Target, Ras-related protein Rab: MATTYNDDVSTKETSVRNSNTVKEHLYKVLVIGEFGVGKTSIIRRYTEGYFSPNYKLTIGVDFALKSIEWSPSTKVNLQLWDIAGHERFGHMTRVYYKYAIAAIIVFDLSRPATFDSVLKWLEDVNSKVMLSNEQPVPVLLLANKCDIEDSSYEADKLNSFCRDKKFIGWFPTSAKTNQNVDEAMNFLIEHILSLPSGAQQPSEHMSVAHSETNGSGDFDGIEEKDKNTGCCS

Starting minibinder: MSRRRRRLSRREVAEALERIAEYLREGRYSDAHRELREAMARMSPVMRRTVVARVLLAAPPTPEEQADRLEELVRELNQ

Structure prediction before any mutation:
Amino acid sequence: MATTYNDDVSTKETSVRNSNTVKEHLYKVLVIGEFGVGKTSIIRRYTEGYFSPNYKLTIGVDFALKSIEWSPSTKVNLQLWDIAGHERFGHMTRVYYKYAIAAIIVFDLSRPATFDSVLKWLEDVNSKVMLSNEQPVPVLLLANKCDIEDSSYEADKLNSFCRDKKFIGWFPTSAKTNQNVDEAMNFLIEHILSLPSGAQQPSEHMSVAHSETNGSGDFDGIEEKDKNTGCCS
Amino acid sequence: MSRRRRRLSRREVAEALERIAEYLREGRYSDAHRELREAMARMSPVMRRTVVARVLLAAPPTPEEQADRLEELVRELNQ
């Protein structure tokens, strides 16, 4: 990294020319998907400080904090929000999605039915949160449990799907073997850091298009696909 | 977690939140996160829910807004 401490000299805070020249970012990122796809396992593998699962029982969501030394001059601080399956697609997801800069949608490669909900999750996110420039937040797709053979067999389909639906990309991941977890997260962070400066802040106002009503029955489709979620668990 | 650590008193919670707000205003977000993790492990379930709802979920993740919300909570705890 050819980063220089001169970048911080232009910030108006003269005290930061010393050890305080490191720029820190603070980002909220959603992690969503059907029950049993391995969301929590991915987050625990990636972070060293997953907050107790008791938070899901008390407030409907768990989260983890990850601090990353991105470069000598840049730290990235992620708040990863793992939304409990019992809270999916309710009106509470608007509360949980608020101010997210990005989302990660996870499905299970060994259970194709978990892929059937990916579009509904994407539509749910896009209807409830956007960047301050009114563009959708970046969404990354994780094809989890890739330690099961044959993941490369579907790569062309996933490439086309992500291109057509405007995901920023996809990765096969395994929390068990730690395959691609760091790489996927680094890809997402690089994308967030590359957003135009006016777009790096989420906007609460842009999560509503006046006629938006979660569960209104317009092309919502969420209730028809909820049978594939962990309602049986 | 079956830890025998003492839950923070109301005053100790306020002091921790105040330090976290100061870290945020100084741009020391990794220090703020470390303090938040430690404090939340020793908060009551009601207090943890309040911090998550009012500071982390409701505010944009700008350091100034989160610090403002923490300071509001500190004032309420000191009443």

The structures and binding effects described here are computed estimates, and experiments would be needed to confirm them.

## Mutant 1: positions 57 and 58

Binder helix 3 takes two swaps, L to Y at position 57 and A to K at position 58. L57 rests against target W81 and Y96, while A58 has no lasting contact.

The pair ranks lower than the starting design, which remains the current lead. In a shifted pose, Y57 meets target V95 and Y96 but leaves W81, and K58 grazes target Y99. Tyrosine may fit leucine's site poorly, though either swap could be responsible.

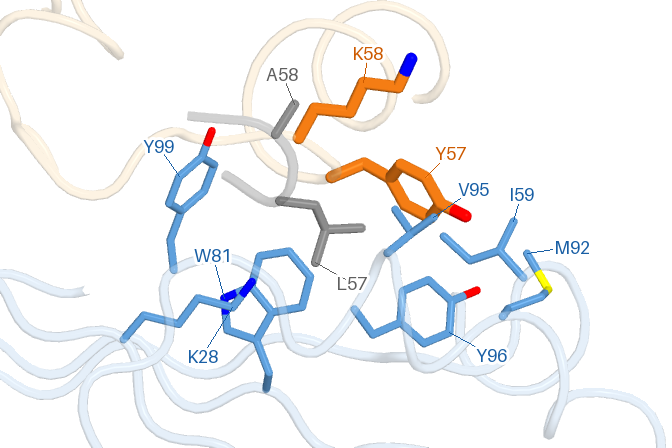
L to Y at position 57 and A to K at position 58 near target W81, V95, Y96 and Y99, with old side chains gray, new ones orange and target residues blue. In every panel, a dashed line is a polar contact in that particular model; the description keeps to bonds found in a majority of the models.

## Mutant 2: position 58

A to S at position 58 adds a hydroxyl to a binder residue with no regular target partner.

The swap is predicted to be tolerated, but brings no gain and is dropped. S58 only brushes target Y99, probably too lightly to matter.

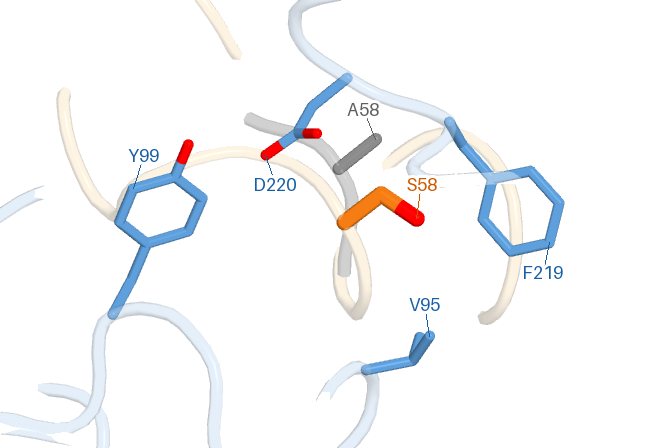
A to S at position 58, with target V95 and Y99.

## Mutant 3: position 57

L to R at position 57 replaces the binder leucine lying against target W81 and Y96.

This mutant is expected to be a far weaker binder and is discarded. No reliable pose emerges, plausibly because a long, charged side chain is costly to bury in this hydrophobic patch.

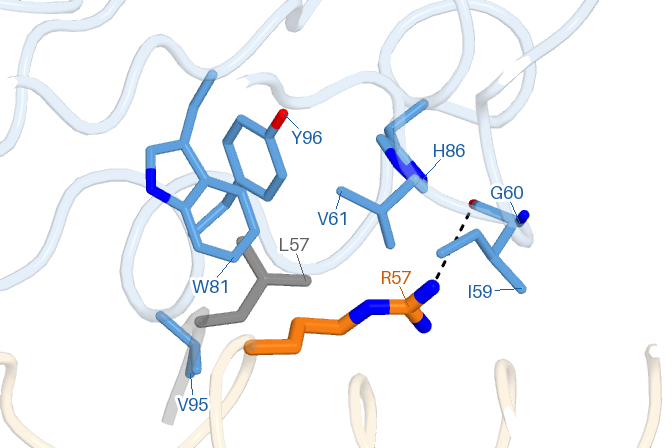
L to R at position 57, with target W81, V95 and Y96.

## Mutant 4: positions 27, 29 and 33

The binder receives G to D at position 27, Y to F at position 29 and H to N at position 33. Loop residue G27 skims target E24. In helix 2, Y29 makes a backbone hydrogen bond to target E24 and contacts E24, H25, L26 and N77, while H33 meets target L26, L65 and N77.

The combination ranks lower and is not kept. Its placement on the target is uncertain, so contacts cannot show which swap is responsible.

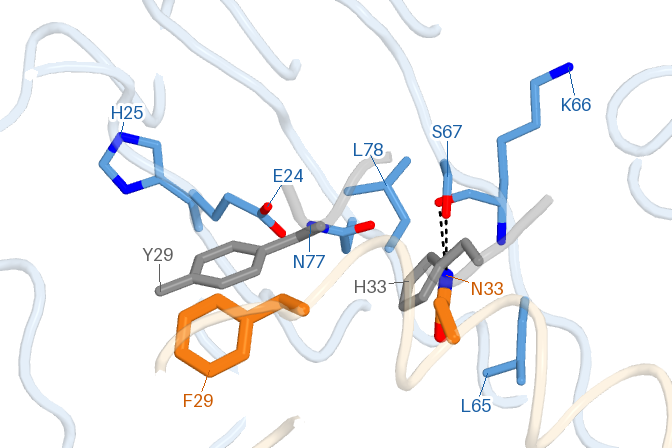
Y to F at position 29 and H to N at position 33, with target E24, H25, L65 and N77.

## Mutant 5: position 48

R to M at position 48 removes a charge from binder helix 3, where arginine just reaches target Y55.

The ranking is essentially unchanged, and R48 stays. M48 finds no stable partner and the pose moves: binder Y29 leaves target H25, and binder S30 loses its hydrogen bond to target K75. Those contacts may contribute little.

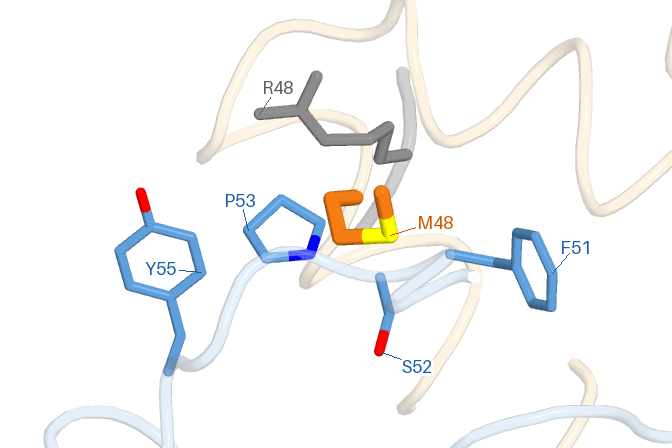
R to M at position 48, with target F51 and Y55.

## Mutant 6: position 66

In binder helix 4, Q to W at position 66 enlarges a residue that lightly touches target L26 and Q79.

Tryptophan is predicted to be tolerated, without enough benefit to be adopted. It settles against target Q79, but binder Y29 loses target N77 and binder R37 loses target F51. The gain and losses may cancel.

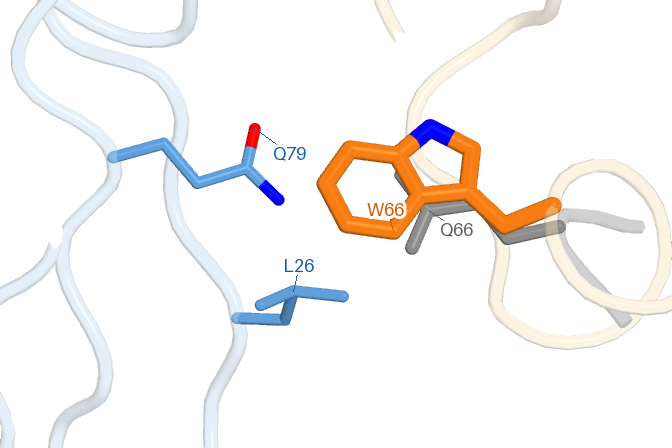
Q to W at position 66, with target L26 and Q79.

## Mutant 7: position 56

L to F at position 56 alters a binder helix 3 residue seated on target F63 and W81.

The mutant is predicted to bind more tightly and becomes the current lead. F56 keeps the same partners in an adjusted pose. Its broad ring probably covers these aromatic side chains better than leucine does.

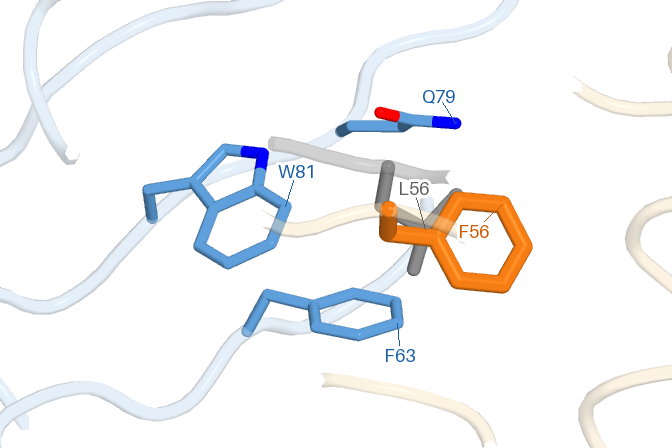
L to F at position 56, with target F63, Q79 and W81.

## Mutant 8: position 33

The swap is H to F at position 33, in binder helix 2. In the current lead, H33 contacts target L65 and N77.

The change is predicted to be advantageous and is carried forward. F33 spreads across target L26, L65, K66, N77, L78 and Q79, and binder Q66 gains a hydrogen bond to Q79. A nonpolar ring seems to suit the leucines of this strand surface better than polar histidine.

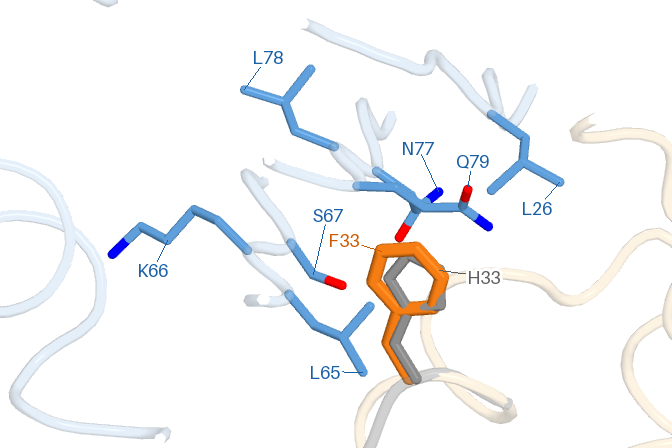
H to F at position 33, with target L26, L65, N77 and Q79.

## Mutant 9: positions 56 and 57

F to Y at position 56 comes with L to T at position 57. Binder F56 lies on target F63 and W81, and binder L57 on target W81 and Y96.

Predicted binding is weaker, so the current lead stands. Y56 contacts target F63 and Q79, T57 reaches only F63, and neither holds W81. Binder P63 gains target L26, but binder L36 leaves target L65 and the hydrogen bond from binder Q66 to target Q79 disappears. Added polarity may disfavor packing on W81, though the swaps' effects cannot be separated.

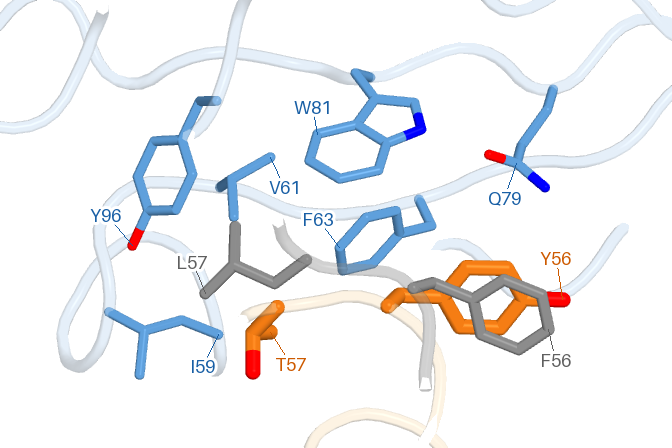
F to Y at position 56 and L to T at position 57, with target F63, Q79, W81 and Y96.

## Mutant 10: position 60

P to G at position 60 changes the binder loop after helix 3, where proline leans on target Y99.

This mutant ranks higher and takes over as the current lead. G60 hardly reaches Y99, so the contacts do not explain the gain. Glycine's flexibility may let the loop settle with less strain.

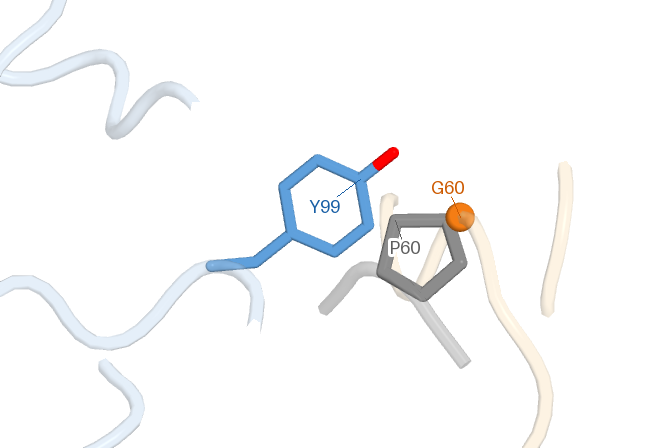
P to G at position 60, with target Y99.

## Mutant 11: positions 29, 34 and 62

The swaps are Y to I at position 29, R to K at position 34 and T to I at position 62. Binder Y29 contacts target E24, H25, L26 and N77, with a backbone hydrogen bond to E24. Binder R34 and T62 lack consistent target partners.

The result is expected to be a stronger binder, and all three swaps are kept. I29 retains tyrosine's interactions except with H25, K34 stays free, and I62 grazes target L26. As the pose shifts, binder R49 gains a backbone hydrogen bond to target Y55 and binder P61 reaches target L26. This reseating may supply the benefit, but no single swap can be credited.

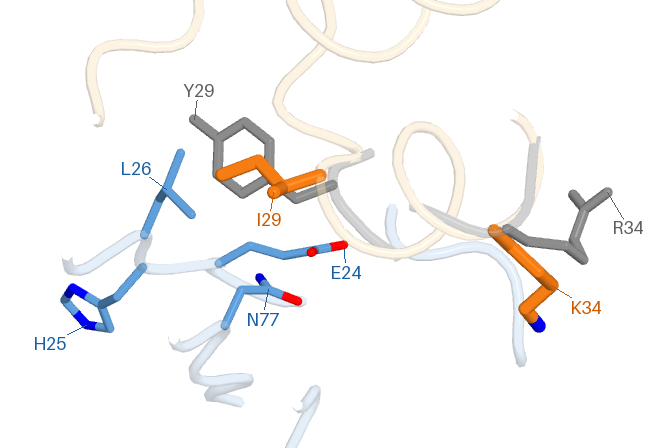
Y to I at position 29 and R to K at position 34, with the old binder laid onto the new pose beside target E24, H25, L26 and N77.

## Mutant 12: position 61

P to I at position 61 replaces a binder loop residue nestled among target L26, K28 and Y99.

The swap is predicted to be severely damaging, so P61 stays. The complex cannot be modelled with confidence. Proline's compact ring probably both fits this site and fixes the loop's shape in a way isoleucine cannot.

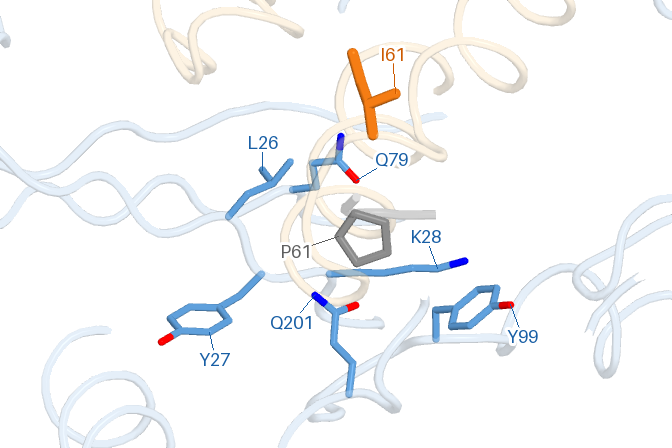
P to I at position 61, laid onto the earlier design's pose, with target L26, K28 and Y99.

## Mutant 13: positions 33 and 37

Binder helix 2 takes F to V at position 33 and R to S at position 37. In the current lead, F33 touches target L26 and L65, and R37 touches target F51.

Together the swaps are predicted to be advantageous, and both are adopted. In a new pose, V33 meets target Y50, S67 and N77, while S37 contacts target Y50 and F51 and hydrogen bonds to the F51 backbone. Binder R48 gains target F51, and binder R49 trades its bond to target Y55 for packing against I59. Smaller side chains may let the helix approach the target's Y50 and F51 loop, although neither swap is tested alone.

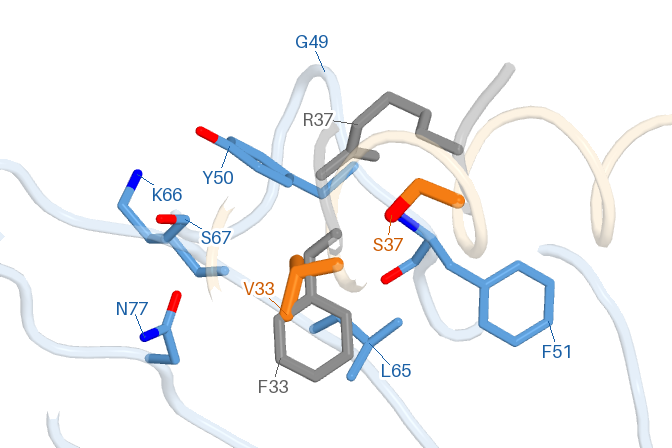
F to V at position 33 and R to S at position 37, with target Y50, F51, S67 and N77.

## Mutant 14: position 57

L to K at position 57 changes the binder leucine that now contacts target W81, V95 and Y96.

The mutant ranks far lower and is set aside. It has no dependable pose. As with arginine, the likely cost is a charge placed against a hydrophobic surface.

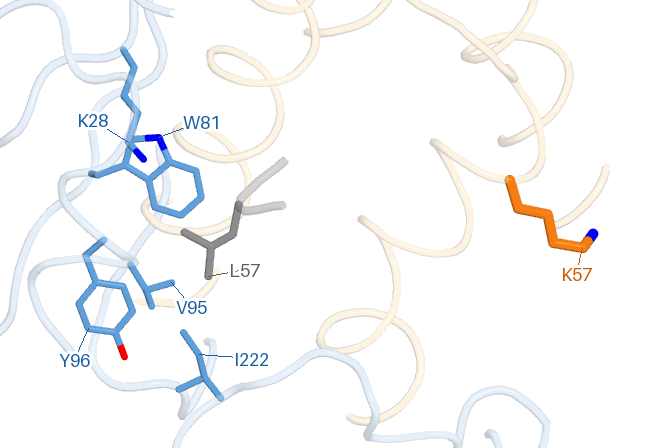
L to K at position 57, laid onto the earlier design's pose, with target W81, V95 and Y96.

## Mutant 15: position 40

M to L at position 40 replaces a binder helix 2 residue resting on target F51.

This mutant is predicted to bind much more weakly, and M40 is retained. With no trustworthy pose, the cause is unclear. Flexible methionine may fit against F51 where branched leucine cannot.

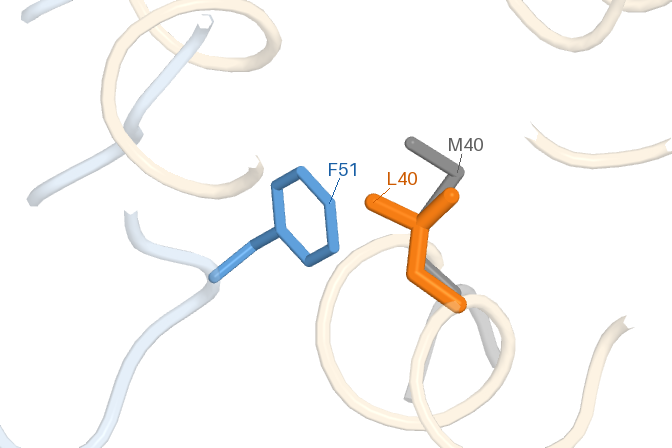
M to L at position 40, laid onto the earlier design's pose, with target F51.

## What the target wants

Mutant 13 is the best design, ranking far higher than the start with a confidently predicted interface. It carries I29, V33, K34, S37, F56, G60 and I62.

Final sequence: MSRRRRRLSRREVAEALERIAEYLREGRISDAVKELSEAMARMSPVMRRTVVARVFLAAGPIPEEQADRLEELVRELNQ

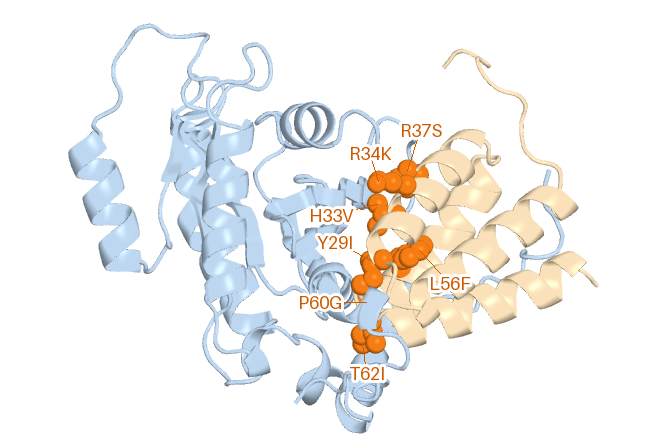
The final complex, with the target pale blue, the binder pale orange and side chains that differ from the start as orange spheres.

The predictions favor nonpolar cover for target F63, W81, V95 and Y96, supplied by binder V52, F56 and L57. Phenylalanine is preferred at position 56 and leucine at 57. Avoid positive charge at 57; mutants with tyrosine or threonine there also rank lower, though alongside other swaps.

In binder helix 2, the favored pose has I29 and S30 hydrogen bonding through the backbone to target E24. Position 33 does well with a nonpolar side chain, best as valine paired with S37, which bonds to the backbone of target F51. Keep binder M40 against F51, since even leucine is predicted to be very damaging.

In the binder loop, the predictions favor glycine at position 60 but proline at 61, against target L26, K28 and Y99. The single swaps at binder positions 48, 58 and 66 offer no predicted gain.